The binder covered a surface of shikimate kinase from Eubacteriales where a hydrophobic helical patch lay among acidic side chains and flanking loops. The starting design was a three-helix minibinder of 73 residues.

Target sequence: MKNLYLCGFMGAGKTTVAKALSKRLELPCYDTDDLIVLQAGMPIPAIFSKEGEEGFRRRETACLRQLGGQSGAVIATGGGLVMNPKNVEIMKNQGILVFLDAPFELCYLRIHGDKNRPNAASRTKEELYALYRERKTVYRKASDAVIACRNRLAPVLNQLEQLYKENE

Starting binder sequence: STPKERRVAALLRAFEEELARIFERLKDGEISLDELVRLSEELLAEYARDPDVRGLAEKTHRAFMQYIRRYIG

In silico complex, binder last:
């Protein structure tokens, strides 16, 4: 059985969708960052401090190789993982890479959504929009399929389930 | 290793664990990106009071922020 990899901008709902889809398809659910932490035996800040970004990138690629040859699973990919063409090649050889394409305003609300009160932002909305546009181009080009995501979970899950079953 | 080196290493590990907890709260939707930045800076200020830890804590915080920028997209 093939793996189903989810990518997208922060706030697109990758983790929520992955967990819900896992239950629906009765497949295991993994998060690549969680697997990296488990295998490294240390939290991500420690990995970056000790091994740098380059070390983290090597661990991402190794994680994907280890997911190969498994029974089908739903995998939420960490941010930036898709930026490496080698990782994209590995994922597409092992299964289906799907871009969860949520509108910027929805992602922005989930990133900067005021759970307490308006806060001083570390990044301007304009800076985040520039990043979103850049990443969307990469995600669309890399992925086997694109699912439009709005604020309702069920339509996203229905589309993903149909896609997965058509590619079994 | 010396007692001082063991103490500094223990404090650095505690700092790393607290940063990881803040990141998990972001992933779970409990806090926003702005809140993560603020909490991590407050935490750094606390650990940076110790001159033996300050440089290492600052390095770790910069690495953490590099990861966060990557994580966004």
């Amino acid at each position: 059985m093939k793996n189903l990899y989810l990518c997208g901008f922060m706030g697109a709902g990758k983790t929520t969708v992955a967990k819900a889809l896992s239950k629906r398809l009765e497949l295991p659910c993994y998060d690549t960052d969680d697997l990296i932490v488990l295998q490294a035996g240390m939290p991500i800040p420690a990995i970056f401090s000790k091994e740098g970004e380059e070390g983290f990138r090597r661990r991402e690629t190794a994680c994907l190789r280890q997911l190969g040859g498994q029974s089908g699973a739903v995998i939420a990919t960490g941010g930036g993982l898709v930026m490496n063409p080698k990782n994209v090649e590995i994922m597409k050889n092992q299964g289906i890479l799907v871009f969860l394409d949520a509108p910027f305003e929805l992602c922005y609300l989930r990133i900067h959504g005021d759970k307490n009160r308006p806060n001083a932002a570390s990044r301007t909305k304009e800076e985040l929009y520039a990043l979103y546009r850049e990443r969307k181009t990469v995600y669309r080009k890399a992925s086997d399929a694109v699912i439009a995501c709005r604020n309702r979970l069920a339509p996203v899950l229905n589309q993903l389930e149909q896609l997965y079953k058509e590619n079994e | 290793s010396t007692p001082k080196e063991r103490r500094v290493a223990a404090l650095l590990r505690a700092f790393e664990e607290e940063l990881a907890r803040i990141f998990e709260r972001l992933k779970d939707g409990e806090i926003s990106l702005d809140e993560l930045v603020r909490l991590s800076e407050e935490l750094l200020a606390e650990y940076a009071r110790d001159p033996d830890v300050r440089g290492l804590a600052e390095k770790t915080h910069r690495a953490f922020m590099q990861y966060i920028r990557r994580y966004i997209g």

Binder helix 1 lay across target P43, P45 and A46 and reached target D34. Helix 2 began beside target I111 and H112, while helix 3 ran past target F48 and F56 toward M10. All structures were modeled, so every effect on binding is a prediction rather than a measurement. Each variant was built on and compared with the best design so far, called the reference.

## Variant 1: D34W/Y67M

Binder D34 hydrogen-bonded to target H112, and binder Y67 bonded to target D33 while resting against I44, F48 and F56. If tested, D34W/Y67M was expected to come out far behind the reference. The variant could not be placed reliably on the target. Losing the aromatic ring at 67 was a plausible cause, but the two changes were not separated.

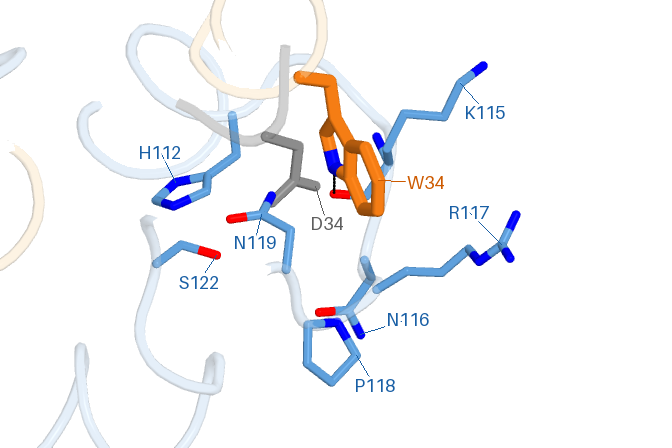
D34W is shown with the old side chain in gray, the new one in orange, and target residues including H112, N116 and N119 in blue. Dashes in these pictures mark polar contacts in a single prediction; the discussion ignores those that don't recur across predictions.

## Variant 2: L26A/I31M

Binder L26 leaned on target M10, whereas binder I31, in a loop, had no consistent partner. L26A/I31M within the binding region was predicted to disfavor binding. No dependable binding mode emerged. Alanine may have been too short to cover M10, although the loop change could also have contributed.

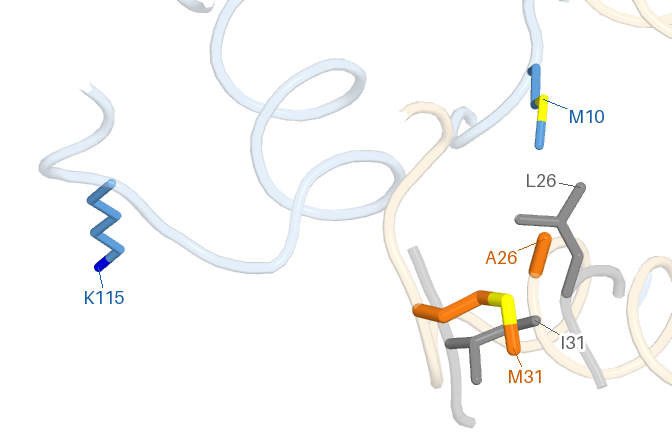
L26A/I31M is shown with target M10 and K115.

## Variant 3: Y71F

Binder Y71, near the end of helix 3, lay against target M10. The model indicated that Y71F weakened the interface. Phenylalanine still met M10, but neighboring binder I72 lost its packing there. Because only a hydroxyl was removed, that group probably helped position the helix end.

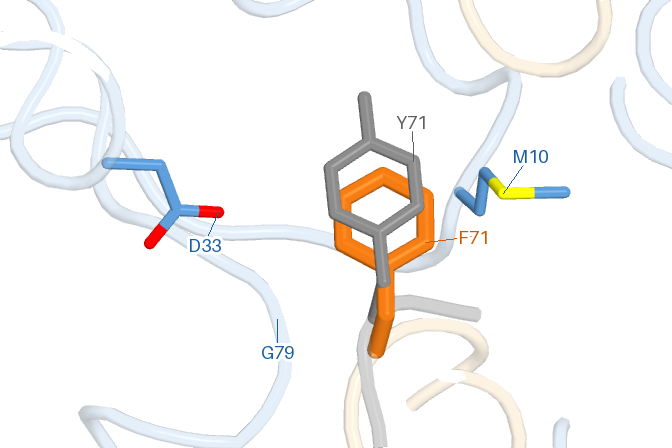
Y71F is shown with target M10, D33 and G79.

## Variant 4: I72L

Binder I72 nestled among target F9, M10, L128 and L131 and formed a backbone hydrogen bond with M10. For I72L, the prediction was weaker affinity. Leucine kept these contacts except the one with F9, suggesting that isoleucine's branching fitted this hydrophobic site better.

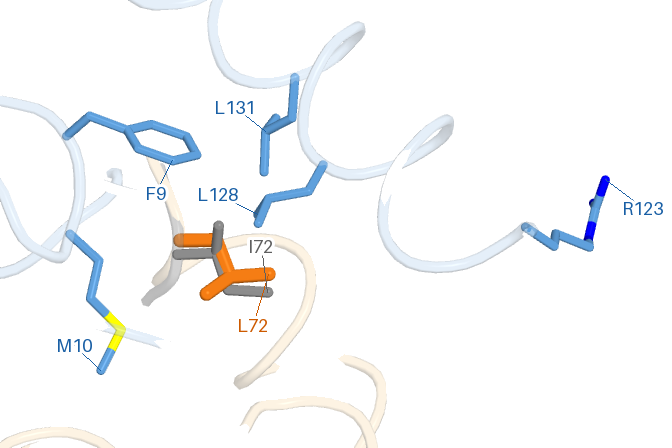
I72L is shown with target F9, M10, R123, L128 and L131.

## Variant 5: E17K/R69Y

Binder E17 in helix 1 made no lasting contact, and binder R69 in helix 3 sat near the similarly charged target R123. Applied to this binder, E17K/R69Y was predicted to be detrimental. K17 grazed target P43, Y69 settled against target R123, and binder I72 lost target F9. Any relief of charge repulsion was apparently outweighed, though neither change could be singled out.

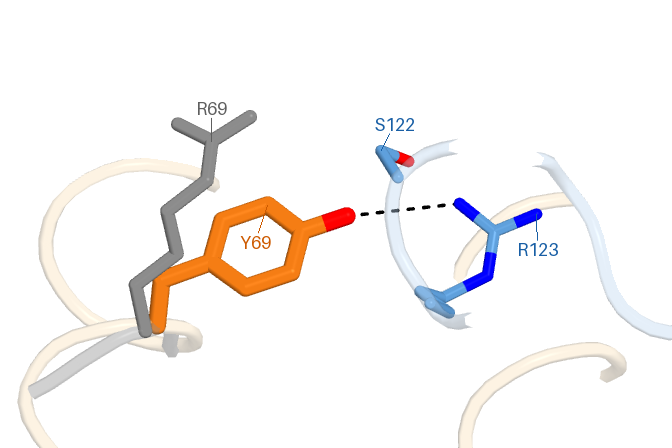
R69Y is shown with target S122 and R123.

## Variant 6: L33F/R70M

Binder L33 held target I111 through packing and a backbone hydrogen bond. Binder R70 formed salt bridges with target E53 and E60 and lay against G80. In a test, L33F/R70M would be expected to trail the reference. Its position on the target was uncertain. Lost charge pairing or added bulk at the start of helix 2 could have been responsible.

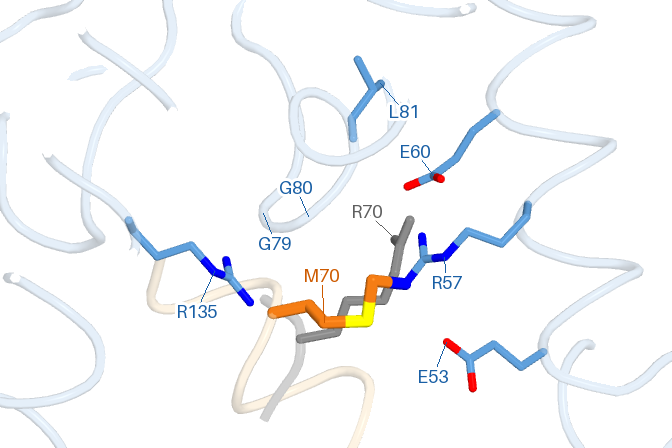
R70M is shown with target residues including E53, E60 and G80.

## Variant 7: E35L

Binder E35 in helix 2 had no regular contact with the target. E35L, beside the binding region, was predicted to disfavor binding. No reliable complex was obtained, and the contacts offered no explanation.

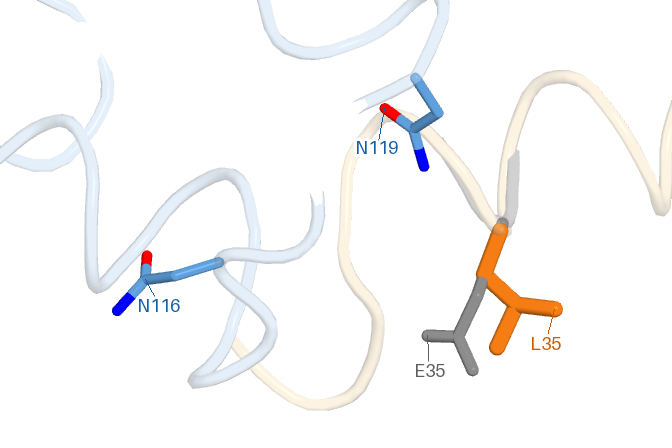
E35L is shown with target N116 and N119.

## Variant 8: R70Y/G73S

Binder R70 paired with target E53 and E60, while the backbone of the binder's terminal G73 hydrogen-bonded to target R135 and Y139. According to the model, R70Y/G73S greatly weakened the interface. The variant had no well-defined placement. This reference may have depended on the arginine's salt bridges or the glycine's flexibility.

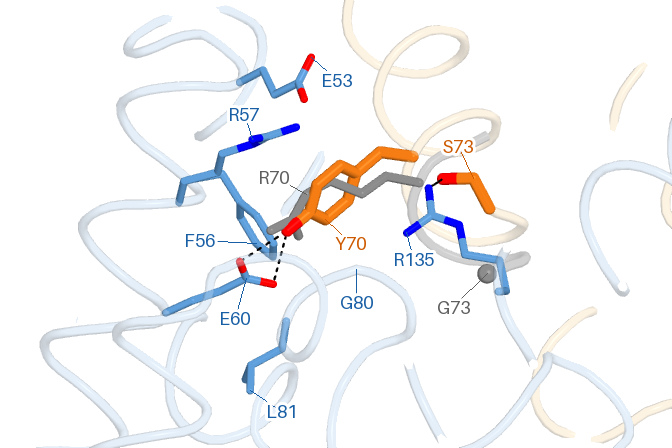
R70Y/G73S is shown with target residues including E53, E60 and R135.

## Variant 9: D34T/Y67I

Binder D34 bonded to target H112, and binder Y67 occupied the patch formed by target I44, F48 and F56. For D34T/Y67I, predicted affinity fell sharply. The new contacts could not be assigned with confidence. As in variant 1, a nonaromatic residue may have filled the patch poorly, but binder D34 had again changed too.

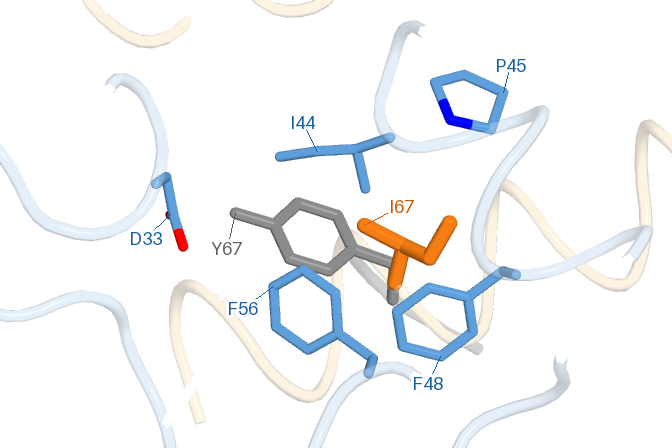
Y67I is shown with target D33, I44, P45, F48 and F56, with the variant laid onto the earlier design's pose.

## Variant 10: Y67F

The ring of binder Y67 contacted target I44, F48 and F56, and its hydroxyl bonded to target D33. Applied alone, Y67F was predicted to benefit binding. Phenylalanine kept the packing and gave up the hydrogen bond. Burying a hydroxyl means stripping away its water, a cost that this bond may not have repaid. The variant became the reference.

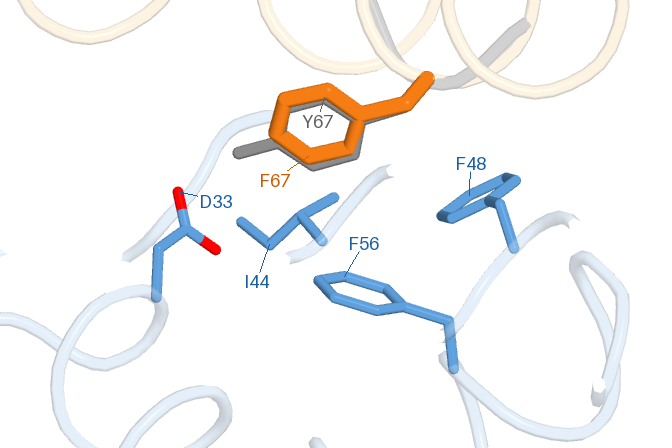
Y67F is shown with target D33, I44, F48 and F56.

## Variant 11: E24K/D28R

In helix 1, binder E24 sat close to the likewise negative target D34, and binder D28 had no stable partner. If tested, E24K/D28R was expected to come out ahead of the reference. K24 brushed target D34, while R28 made no sustained contact. Binder K27 gained a salt bridge to target D33, and binder I72 lost target F9. A more positive helix probably suited this acidic stretch, although the individual contributions were unresolved. Both changes were carried forward with Y67F.

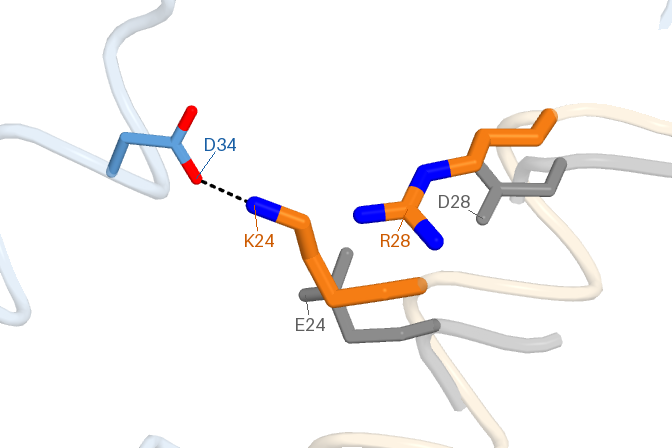
E24K/D28R is shown with target D34.

## Variant 12: F23L

Binder F23 in helix 1 made only glancing contact with target D33 and I44. F23L within the binding region was computed to disfavor binding. Leucine nevertheless packed against I44, and binder I72 gained contact with target F9 and L128. These gains did not explain the result; the larger ring may have supported the binder's own fold.

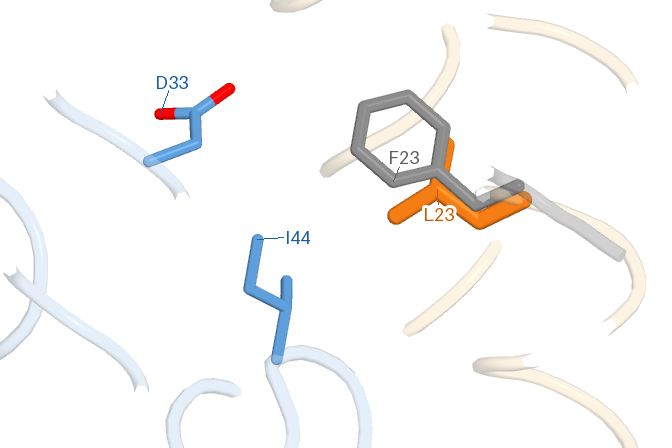
F23L is shown with target D33 and I44.

## Variant 13: K59A

Binder K59 in helix 3 just reached target S49. The model indicated that K59A weakened the interface. Alanine lost that contact, and binder L33 no longer packed against target I111, although binder T60 and Y71 gained hydrogen bonds to target S49 and D33, respectively. The binder may have shifted, but the mixed contacts gave no clear cause.

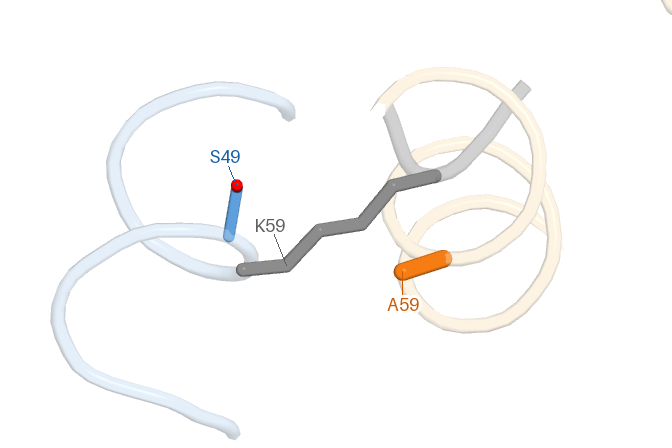
K59A is shown with target S49.

## Variant 14: L26Y/Q66D

Binder L26 rested on target M10, and binder Q66 on target F48. For L26Y/Q66D, the prediction was much weaker affinity. Y26 still met M10, but D66 disengaged. Binder A63 lost target S49 and binder R70 lost target E60 and G80, while the hydrogen bonds gained in variant 13 reappeared. A short, charged aspartate beside F48 may have unsettled helix 3, though a role for Y26 was not excluded.

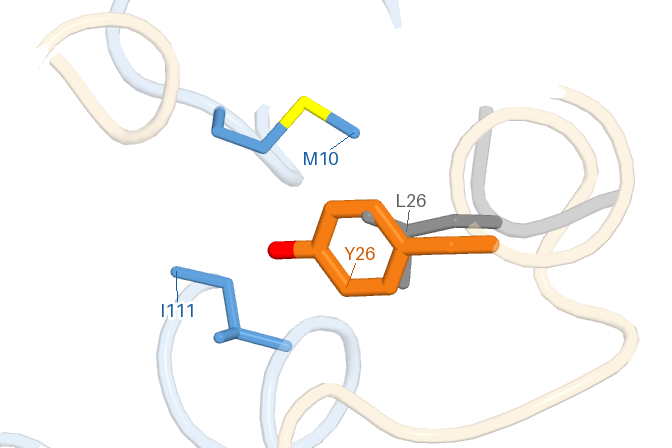
L26Y is shown with target M10 and I111.

## Variant 15: K27R/L33F

Binder K27 formed salt bridges with target D31 and D33, and binder L33 lay against target I111. Applied to this binder, K27R/L33F was predicted to be strongly detrimental. R27 extended the charge pairing to target D34. F33 kept the backbone bond to I111 but lost the packing, and binder Q66 lost target F48. Together with variant 6, this suggested a poor fit for phenylalanine at 33, although L33F was never tried alone.

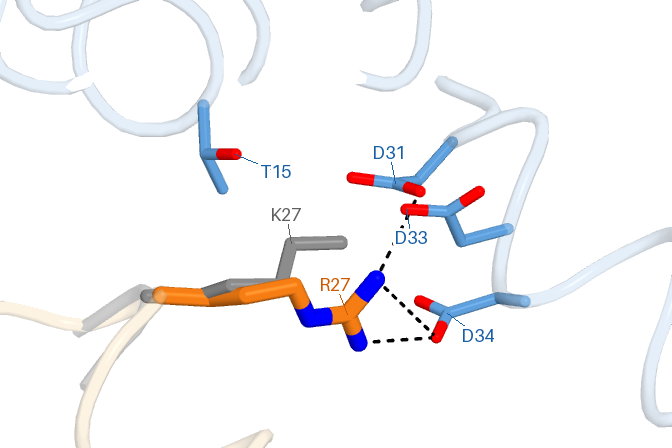
K27R is shown with target T15, D31, D33 and D34.

## Variant 16: A63T/I72Y

Binder A63 sat against target F48 and S49, and binder I72 against target M10. In a test, A63T/I72Y would be expected to fall far behind the reference. Y72 retained M10, whereas T63 only skimmed target P45 and S49. Binder Q66 lost target F48, and binder R70 lost target E60 and G80. Extra bulk at either position may have displaced helix 3.

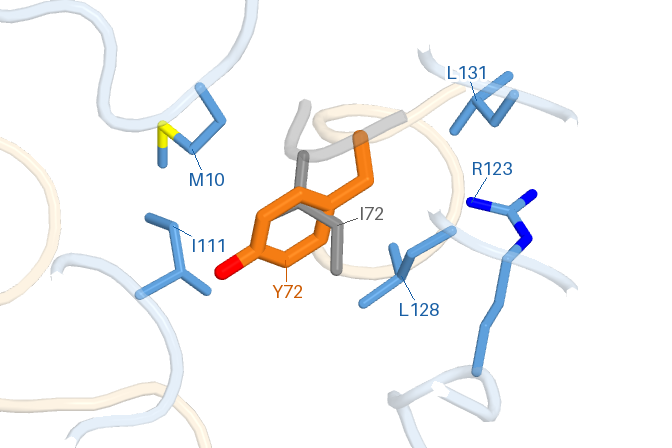
I72Y is shown with target residues including M10, L128 and L131.

## Variant 17: A20S

Binder A20 in helix 1 lightly touched target P43 and P45. A20S within the binding region had a roughly neutral predicted influence on binding. Serine made the same light contacts, suggesting room for a small polar group. The reference kept alanine.

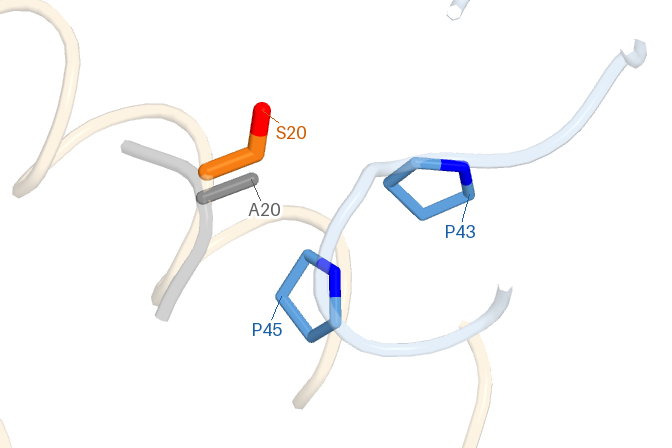
A20S is shown with target P43 and P45.

## Variant 18: R70Y/G73S

Binder R70 paired with target E53 and E60 and bonded to the backbone of G79, but also lay near the positive target R57. The backbone of binder G73 bonded to target R135. The model indicated that R70Y/G73S strengthened the interface, and both changes were kept.

Y70 packed against target F48, E53, F56, R57, E60 and G80 and hydrogen-bonded to E60, while S73 retained the bond to R135. Binder Y71 gained a hydrogen bond to target D33, binder R13 reached target P43 near the like-charged K50, and binder L33 lost its packing with target I111. Broader packing and less repulsion from R57 may have offset the lost salt bridges, although neither change was isolated. The same pair had fared far worse in variant 8, so its effect apparently depended on one or more of the intervening changes, E24K/D28R/Y67F.

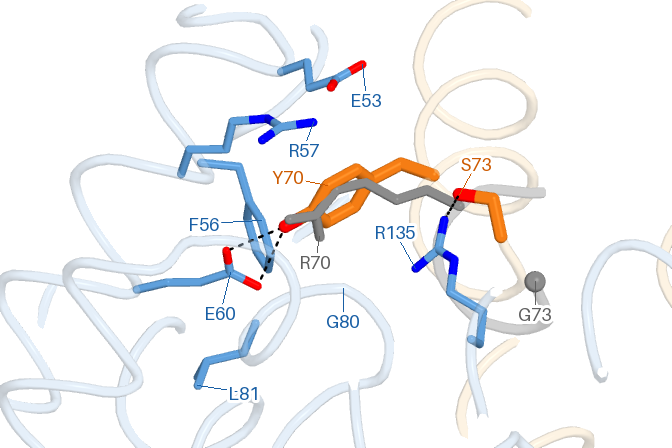
R70Y/G73S is shown with target residues including E53, F56, R57, E60 and R135.

## Final design and target preferences

The best design carried E24K/D28R/Y67F/R70Y/G73S. It was predicted to bind far better than the starting design, and its interface was modeled with confidence.

Final binder sequence: STPKERRVAALLRAFEEELARIFKRLKRGEISLDELVRLSEELLAEYARDPDVRGLAEKTHRAFMQFIRYYIS

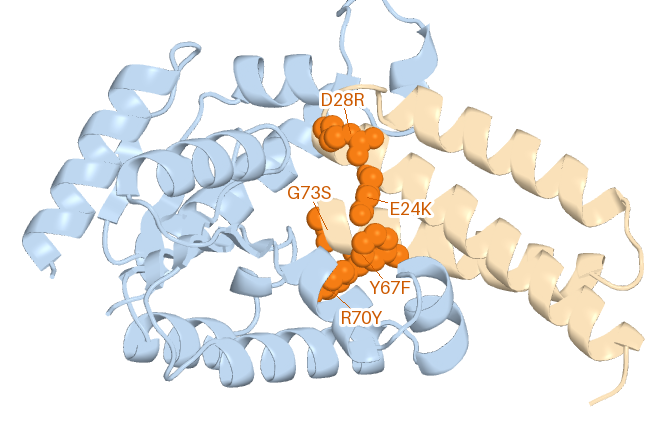
The final complex is shown with the target in pale blue, the binder in pale orange, and side chains that differ from the start as orange spheres.

The predictions favored an aromatic face on binder helix 3: phenylalanine at 67 against target I44, F48 and F56, and tyrosine at 71 against target M10 and D33. Tyrosine at 70, reaching target E60, was favored together with serine at 73, but only after the earlier changes were in place. On helix 1, they favored positive charge opposite target D31, D33 and D34, where binder K24 and K27 formed salt bridges in the final model.

Single changes supported keeping binder F23, E35, K59 and I72, while position 20 accepted alanine or serine. On the less direct evidence of paired changes, the predictions favored retaining binder L26, L33 and D34, and avoiding nonaromatic residues at 67, added bulk at 63 and aspartate at 66.